User: Here is a nanobody design against the Rho-binding antiterminator from Fulvivirga.

Target: MDQDFYSLLKEAVDRQRYIKLQYFTDIREFITTMSVAKALSSERNKGEYLTLASGEEIRLDGIVRIDDTVAPQYKDIMDFTCDC

Starting nanobody: EVQLVESGGGLVQPGGSLRLSCTASGMSSFILLMGWYRQAPGNQRELAATINFLGGTKYADSVKGRFTISRDKNTVYLQMNSLKPEDTAVYYCHLIALSGGFPLLNYWGQGTQVTVSS

The predicted pose of the binder on its target:
């Protein structure tokens, strides 16, 4: 994971900040949600994940955007022109 | 095993049209992005057009208004109109997929030659 993006997530958790999050689930659903960033955790068999105050556990590598910042690995995918 | 099957390249006169097709087979992954890059001799490979899983598109400035990208399931098309000699290049199909474990997987076609010449 990109160091700057990880630091952004960690800062949001440290401040218990209310965030807008876009992410993919394990079944490839694309979800937008808003909640408080509660905790970052790491488990050998689950990997690194973000826990929201609403109860969701979200893999860090599945996070596409936090607030206005797109995760670097999804930048090219999310780079599009709405102009007709 | 994923395979990209490209078709539609060839030789055409200036002002002509071609339609490129690229079909992804052997996929069980979710396709996030499909598109076309091109490389002329002596140049770096550059983006021509892409379409993402949300239907969002992006075009190189040099092709806007002349090229149209579209997608139907696992097939991406590039309609190339009003072709110019500077469009001469090898066109590569590109695919980014989300695998079951979240590594993004990149796939490239072998390339198809497009030549615009009198």

How does it sit?

Reply: The structures and binding effects here all come from computation, not measurement. Numbering is sequential along each chain, not an antibody scheme.

The nanobody's Leu32, Leu33, Asn52, Phe53 and Ile96 surround target Ile77, while its Leu32, Phe53, Leu98 and Phe102 cover target Phe24. At the edges, CDR1 meets target Arg28, and CDR2 reaches target Asp79 and Thr81.

User: In CDR1, Ser28's backbone hydrogen-bonds to target Arg28. In CDR2, Asn52 rests against target Ile77 and bonds to its backbone. Are S28N and N52H together predicted to compromise binding relative to the start, our first reference?

Reply: Yes, severely. No reliable bound arrangement emerges. Histidine's ring may not fit where the small amide does, though neither edit is isolated.

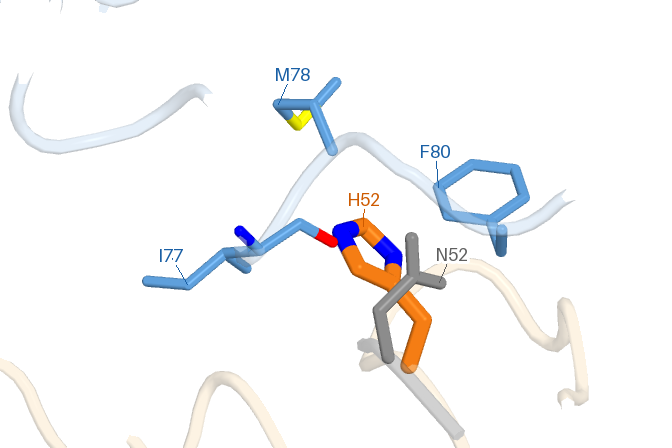
N52H beside target Ile77, Met78 and Phe80, with the old side chain gray, the new one orange and target residues blue. The close-ups each come from a single predicted structure, whose polar contacts are dashed; the text follows the consensus of the predictions, so the two can differ.

User: Gly101 in CDR3 grazes target Arg59 and Asp61. Does G101N weaken or strengthen the modelled association?

Reply: It does neither, so the reference stays. Asparagine only brushes target Asp26, apparently trading one marginal contact for another.

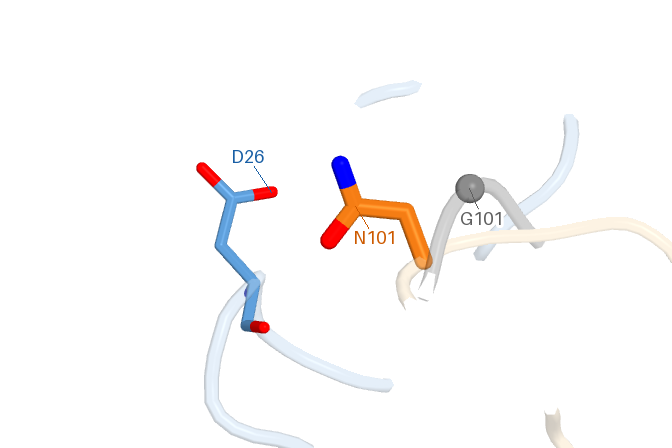
G101N with target Asp26.

User: Summarise the predicted consequence of S28W, at the serine whose backbone bonds to target Arg28.

Reply: Essentially unaltered binding, and the edit is not kept. Tryptophan finds no lasting contact, but the backbone of nanobody Ser99 now bonds to target Arg28, perhaps compensating.

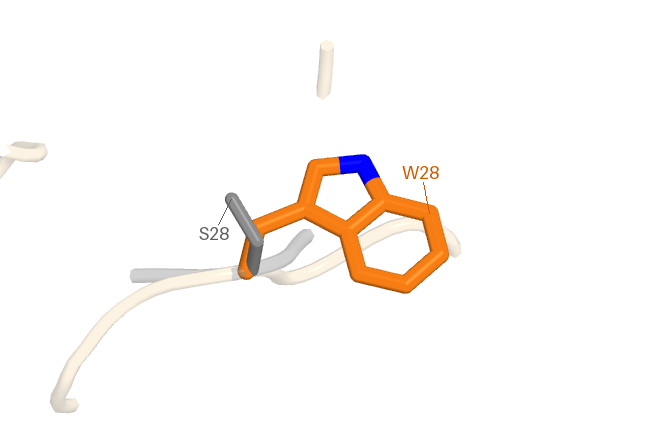
S28W, with no target residue close enough to draw.

User: Thr57 in CDR2 pairs backbone to backbone with target Thr81, and Gly100 in CDR3 has no regular partner. Is the T57R, G100L design a poorer predicted binder than the reference?

Reply: No, it is a better one and becomes the reference. Arg57 keeps the pairing and adds hydrogen bonds to target Thr81 and the backbone of target Cys84, while Leu100 brushes target Arg28. Arginine's reach may help, but the edits share the credit.

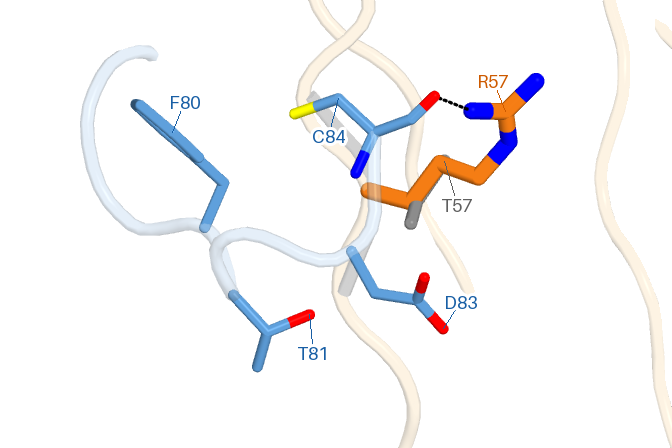
T57R with target Phe80, Thr81, Asp83 and Cys84.

User: Leu32 contacts target Phe24, Tyr74 and Ile77, and Phe53 contacts target Phe24, Phe30 and Ile77. Leu100 grazes target Arg28, and Leu104 meets target Gln73 and Tyr74. Do L32M, F53S, L100F and L104I compromise predicted binding?

Reply: Yes, greatly, leaving no dependable model of the complex. Losing an aromatic ring from the hydrophobic center is a plausible cause, though any of the edits could contribute.

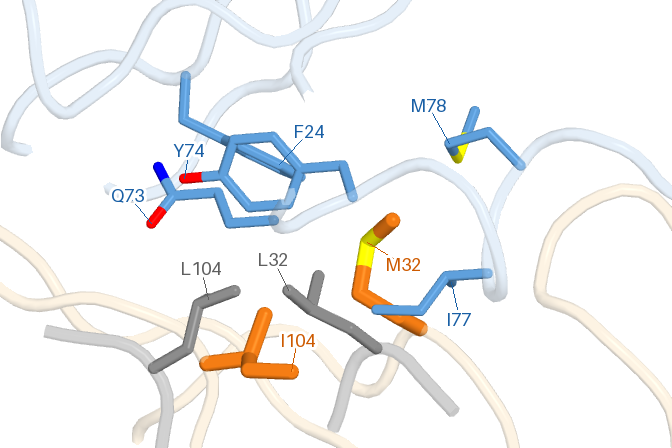
L32M and L104I near target Phe24, Gln73, Tyr74 and Ile77.

User: The nanobody's Phe30, in CDR1, lies against target Arg28. Does F30P weaken or strengthen the predicted association?

Reply: It strengthens it, and this becomes the reference. Proline keeps that contact. Elsewhere, nanobody Lys64 forms a salt bridge with target Asp83, Leu100 meets target Arg59, and Gly101's backbone bonds to target Asp61, although Phe102 loses target Phe24, Thr25 and Arg59. Proline restricts the backbone, so it may steady CDR1 and let neighboring loops resettle.

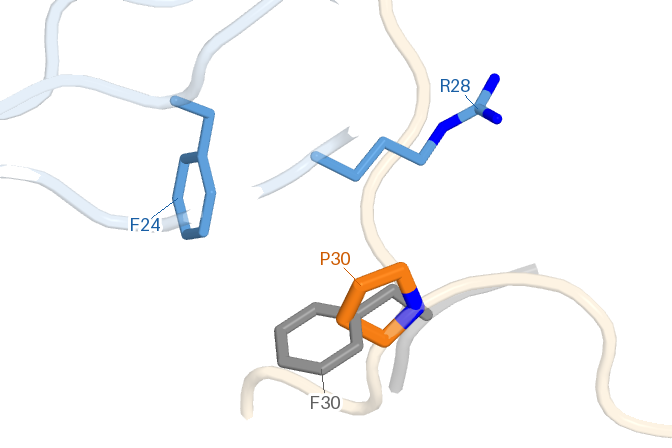
F30P with target Phe24 and Arg28.

User: Asn52 and CDR3's Ile96 both touch target Ile77, Asn52 also bonding to its backbone. Summarise the expected effect of N52F with I96T.

Reply: Sharply reduced binding, with no credible placement on the target. Phenylalanine cannot make the side-chain hydrogen bond and threonine offers less hydrophobic surface, so both may loosen the hold on target Ile77.

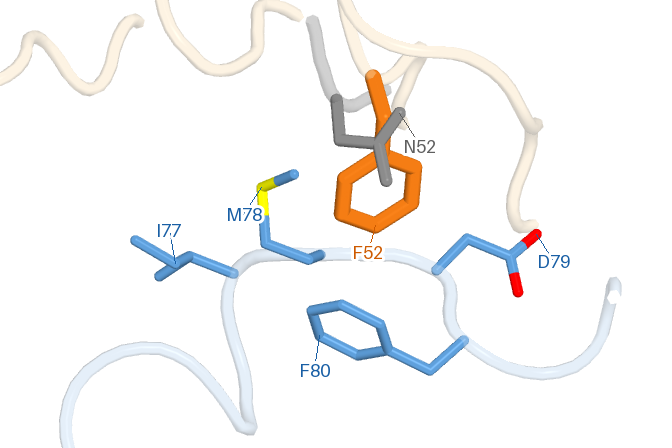
N52F with target Ile77, Met78, Asp79 and Phe80.

User: Leu54 in CDR2 contacts target Phe30 and Met78, and Arg57 pairs with target Thr81. Leu100 meets target Arg59 and Asp61, and Gly101 bonds to that aspartate. Is a design with L54Q, R57T, L100Y and G101S a poorer predicted binder?

Reply: Yes, much poorer. Gln54, Thr57 and Tyr100 make only glancing contacts, and Ser101 none that lasts. Nanobody Leu33 and Asn52 slide from target Ile77 toward Phe80. Threonine supported the backbone pairing in the starting design, so the reversion alone hardly explains this. Polar glutamine may suit its hydrophobic neighbors poorly.

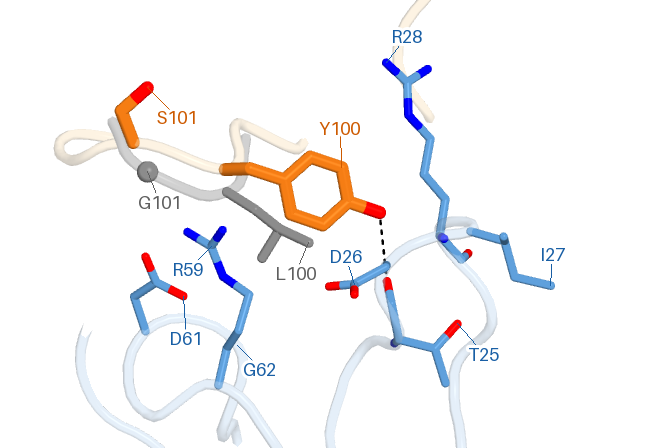
L100Y and G101S near target Asp26, Arg28, Arg59 and Asp61.

User: Leu32 touches target Phe24, Tyr74 and Ile77, and Leu98 touches target Phe24 and Arg28. Do L32K and L98I compromise modelled binding?

Reply: Yes, heavily. Lys32 turns to a salt bridge with target Asp76 and a bond to target Gln73's backbone, while Ile98 meets target Phe24 and Tyr74. The nanobody shifts, and its Leu33 and Asn52 release target Ile77. The new polar contacts apparently cannot repay the lost hydrophobic fit.

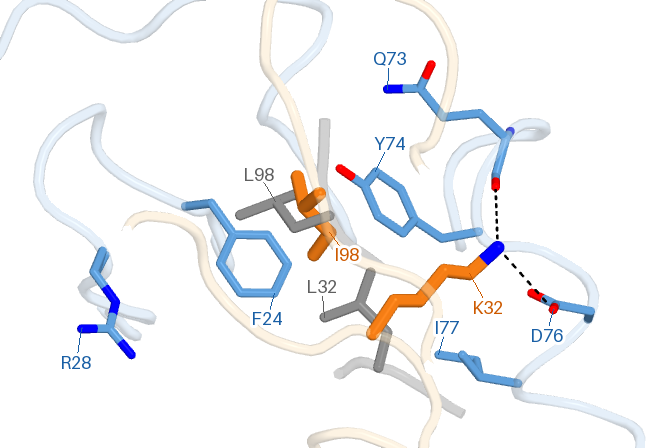
L32K and L98I with target Phe24, Gln73, Tyr74, Asp76 and Ile77.

User: Ser29 in CDR1 grazes target Arg28. In CDR3, Gly101 bonds to target Asp61, while Ser99 and Pro103 lack stable contacts. Do S29D, S99T, G101S and P103G weaken or strengthen the computed association?

Reply: They strengthen it, and all enter the reference. Asp29 forms a salt bridge with target Arg28, which Thr99 brushes. Ser101 skims target Arg59 and Asp61, and Gly103 stays free. Nanobody Leu98 and Leu100 gain contacts with target Arg28 and Phe102 regains target Phe24, though Lys64's salt bridge goes. Better engagement of the arginine is a likely reason, but no edit is isolated.

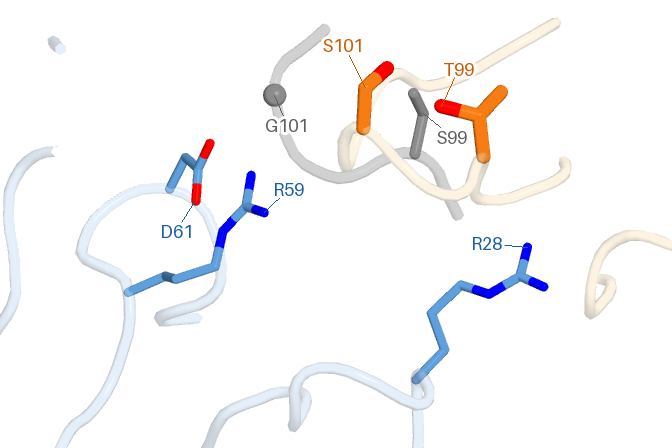
G101S and S99T with target Arg28, Arg59 and Asp61.

User: Pro30 lies against target Arg28. Leu33, Asn52 and Phe53 all contact target Ile77, with Phe53 also on target Phe24 and Phe30. Summarise the prediction for P30F, L33F, N52M and F53V.

Reply: Greatly reduced binding, without a trustworthy docked structure. Reshaping so much of the pocket around target Ile77 probably spoils its fit, and the helpful proline is gone too.

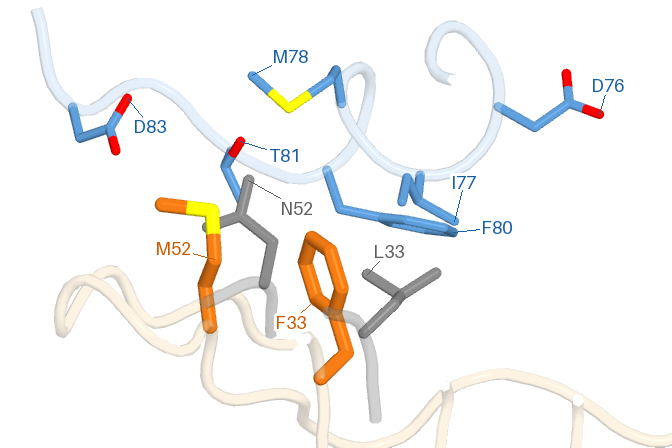
N52M and L33F near target Ile77, Met78 and Phe80.

User: Leu32 contacts target Phe24 and Ile77, and Ile96 contacts the same isoleucine. Is the L32F, I96L design expected to be a poorer binder?

Reply: Yes, far poorer. Phe32 adds target Tyr74, but Leu96 only skims target Ile77. Nanobody Asn52 and Phe53 no longer nestle against that isoleucine, and Lys58 loses contact with target Asp79. Both replacements are hydrophobic, which suggests that shape matters here too.

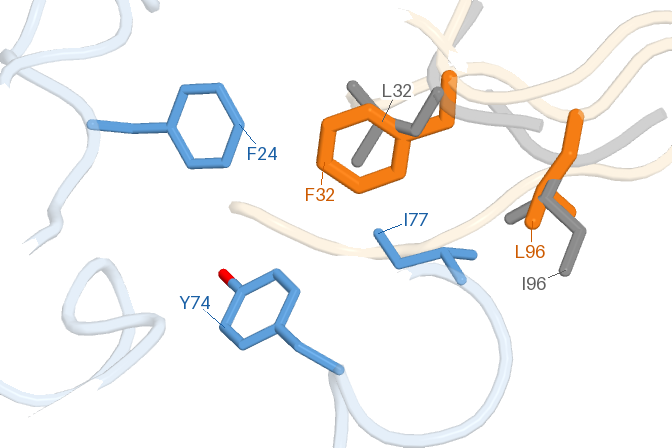
L32F and I96L with target Phe24, Tyr74 and Ile77.

User: Asp29 pairs with target Arg28, which Pro30 also touches. Leu32 covers target Phe24 and Ile77, and Leu104 touches that isoleucine. Do D29V, P30Q, L32K and L104M compromise predicted binding?

Reply: Yes, they compromise it. Val29 cannot form the salt bridge. Gln30 and Lys32 keep their predecessors' partners and Met104 adds target Tyr74, but Arg57 loses its pairing with target Thr81. Removing a charge pair while placing lysine among hydrophobic residues could explain the decline.

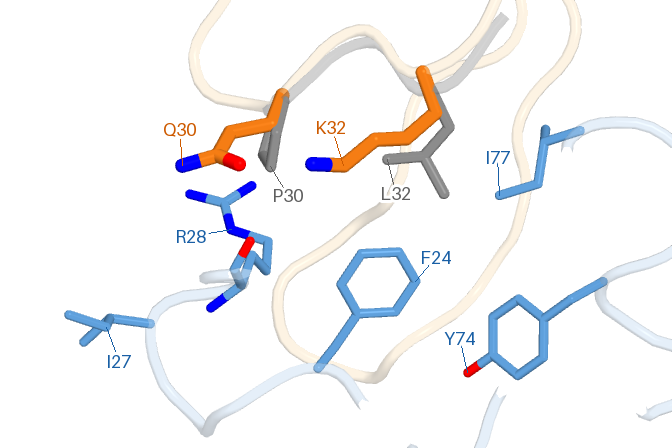
L32K and P30Q with target Phe24, Arg28, Tyr74 and Ile77.

User: Ser28 now has no regular partner, Leu33 contacts target Ile77, and CDR2's Gly56 grazes target Phe80. Phe102 spans target Phe24, Arg28, Arg59, Asp61 and Gly62. Do S28N, L33W, G56E and F102W weaken or strengthen the modelled association?

Reply: They weaken it greatly. Asn28 brushes target Arg28, Trp33 and Glu56 lean on target Phe80, and Trp102 spreads further, bonding to target Gln73. Yet nanobody Asn52 and Arg57 lose their bonds to target Ile77 and Thr81. The added bulk may push CDR2 out of register.

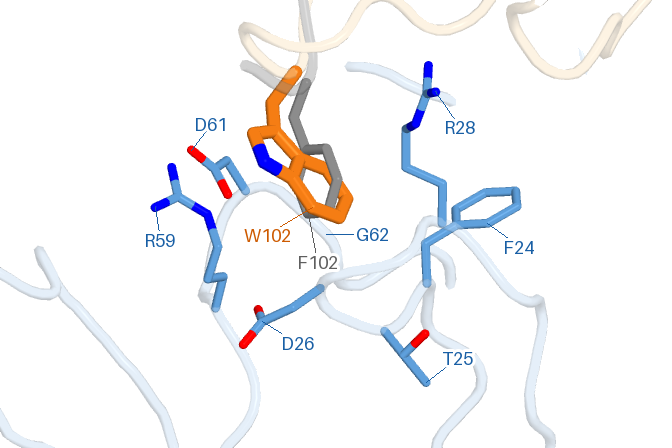
F102W with target Phe24, Thr25, Asp26, Arg28, Arg59 and Asp61.

User: Leu98 contacts target Phe24 and Arg28, with a backbone bond to the arginine. Thr99 grazes that arginine, Leu100 rests on it, and Leu104 touches target Ile77. Summarise the expected effect of L98V, T99S, L100E and L104T.

Reply: Much reduced binding. Val98 holds target Arg28 but loses target Phe24, as does nanobody Phe53. Ser99, Glu100 and Thr104 make only light contacts. The shorter side chains at 98 and 104 probably leave the hydrophobic patch poorly covered.

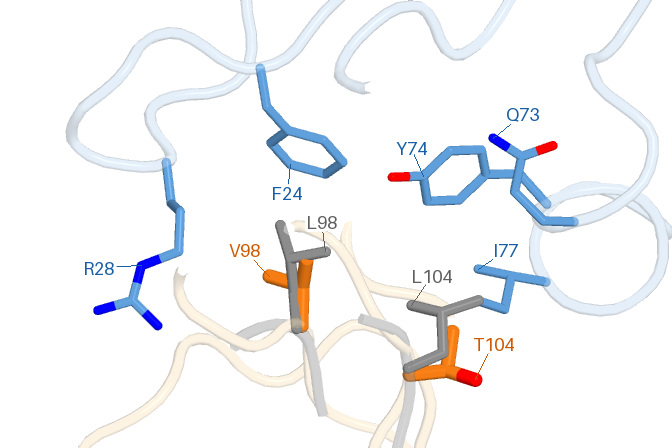
L98V and L104T with target Phe24, Arg28, Gln73, Tyr74 and Ile77.

User: Starting again from Leu98 on target Phe24 and Arg28, and Leu100 on that arginine, is the L98M, L100D design a poorer predicted binder?

Reply: No, an equivalent one, so the reference stays. Met98 preserves leucine's contacts, presumably because it is long enough to reach target Phe24. Asp100 only skims target Arg28 and Arg59. Its tolerance suggests that the acid at 100 was not the previous design's main problem.

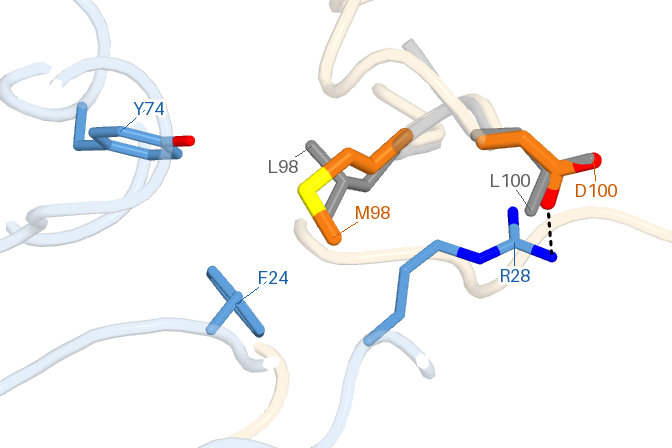
L98M and L100D with target Phe24, Arg28 and Tyr74.

User: Which design is best overall, and what does this target want?

Reply: The best carries S29D, F30P, T57R, S99T, G100L, G101S and P103G. It is predicted to bind far better than the start, with a confidently modelled interface.

Final nanobody: EVQLVESGGGLVQPGGSLRLSCTASGMSDPILLMGWYRQAPGNQRELAATINFLGGRKYADSVKGRFTISRDKNTVYLQMNSLKPEDTAVYYCHLIALTLSFGLLNYWGQGTQVTVSS

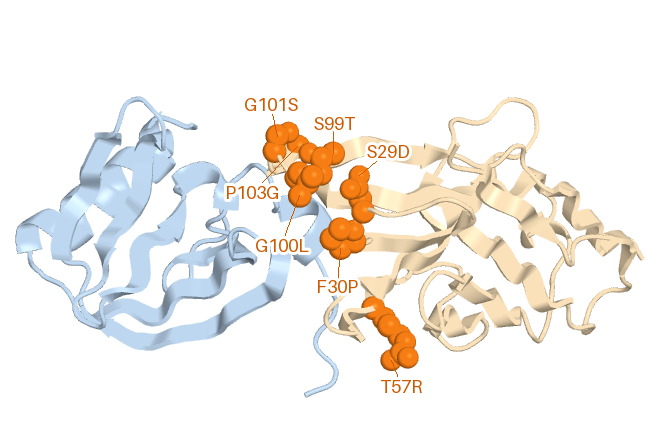
The whole final complex, with the target pale blue, the nanobody pale orange and side chains that differ from the start as orange spheres.

The predictions favor a closely fitted hydrophobic center over target Ile77 and Phe24, built from nanobody Leu32, Leu33, Phe53, Ile96, Phe102, Leu104 and leucine or methionine at 98. Nanobody Asn52 supplies a compact hydrogen-bond donor for target Ile77's backbone, and Leu54 covers target Phe30 and Met78.

At the rim, they favor nanobody Asp29 and Pro30 beside target Arg28, Lys58 opposite target Asp79, and Arg57 pairing through its backbone with target Thr81. Nanobody positions 28, 100 and 101 tolerate some variety.

They disfavor designs that enlarge nanobody residue 33 or 52, shrink 53, put charge at 32 or shorten the reach of 98, although those edits always come with others, so individual blame is uncertain. Extra contact with target Phe80 at the expense of the grip on Ile77 repeatedly accompanies weaker predicted binding.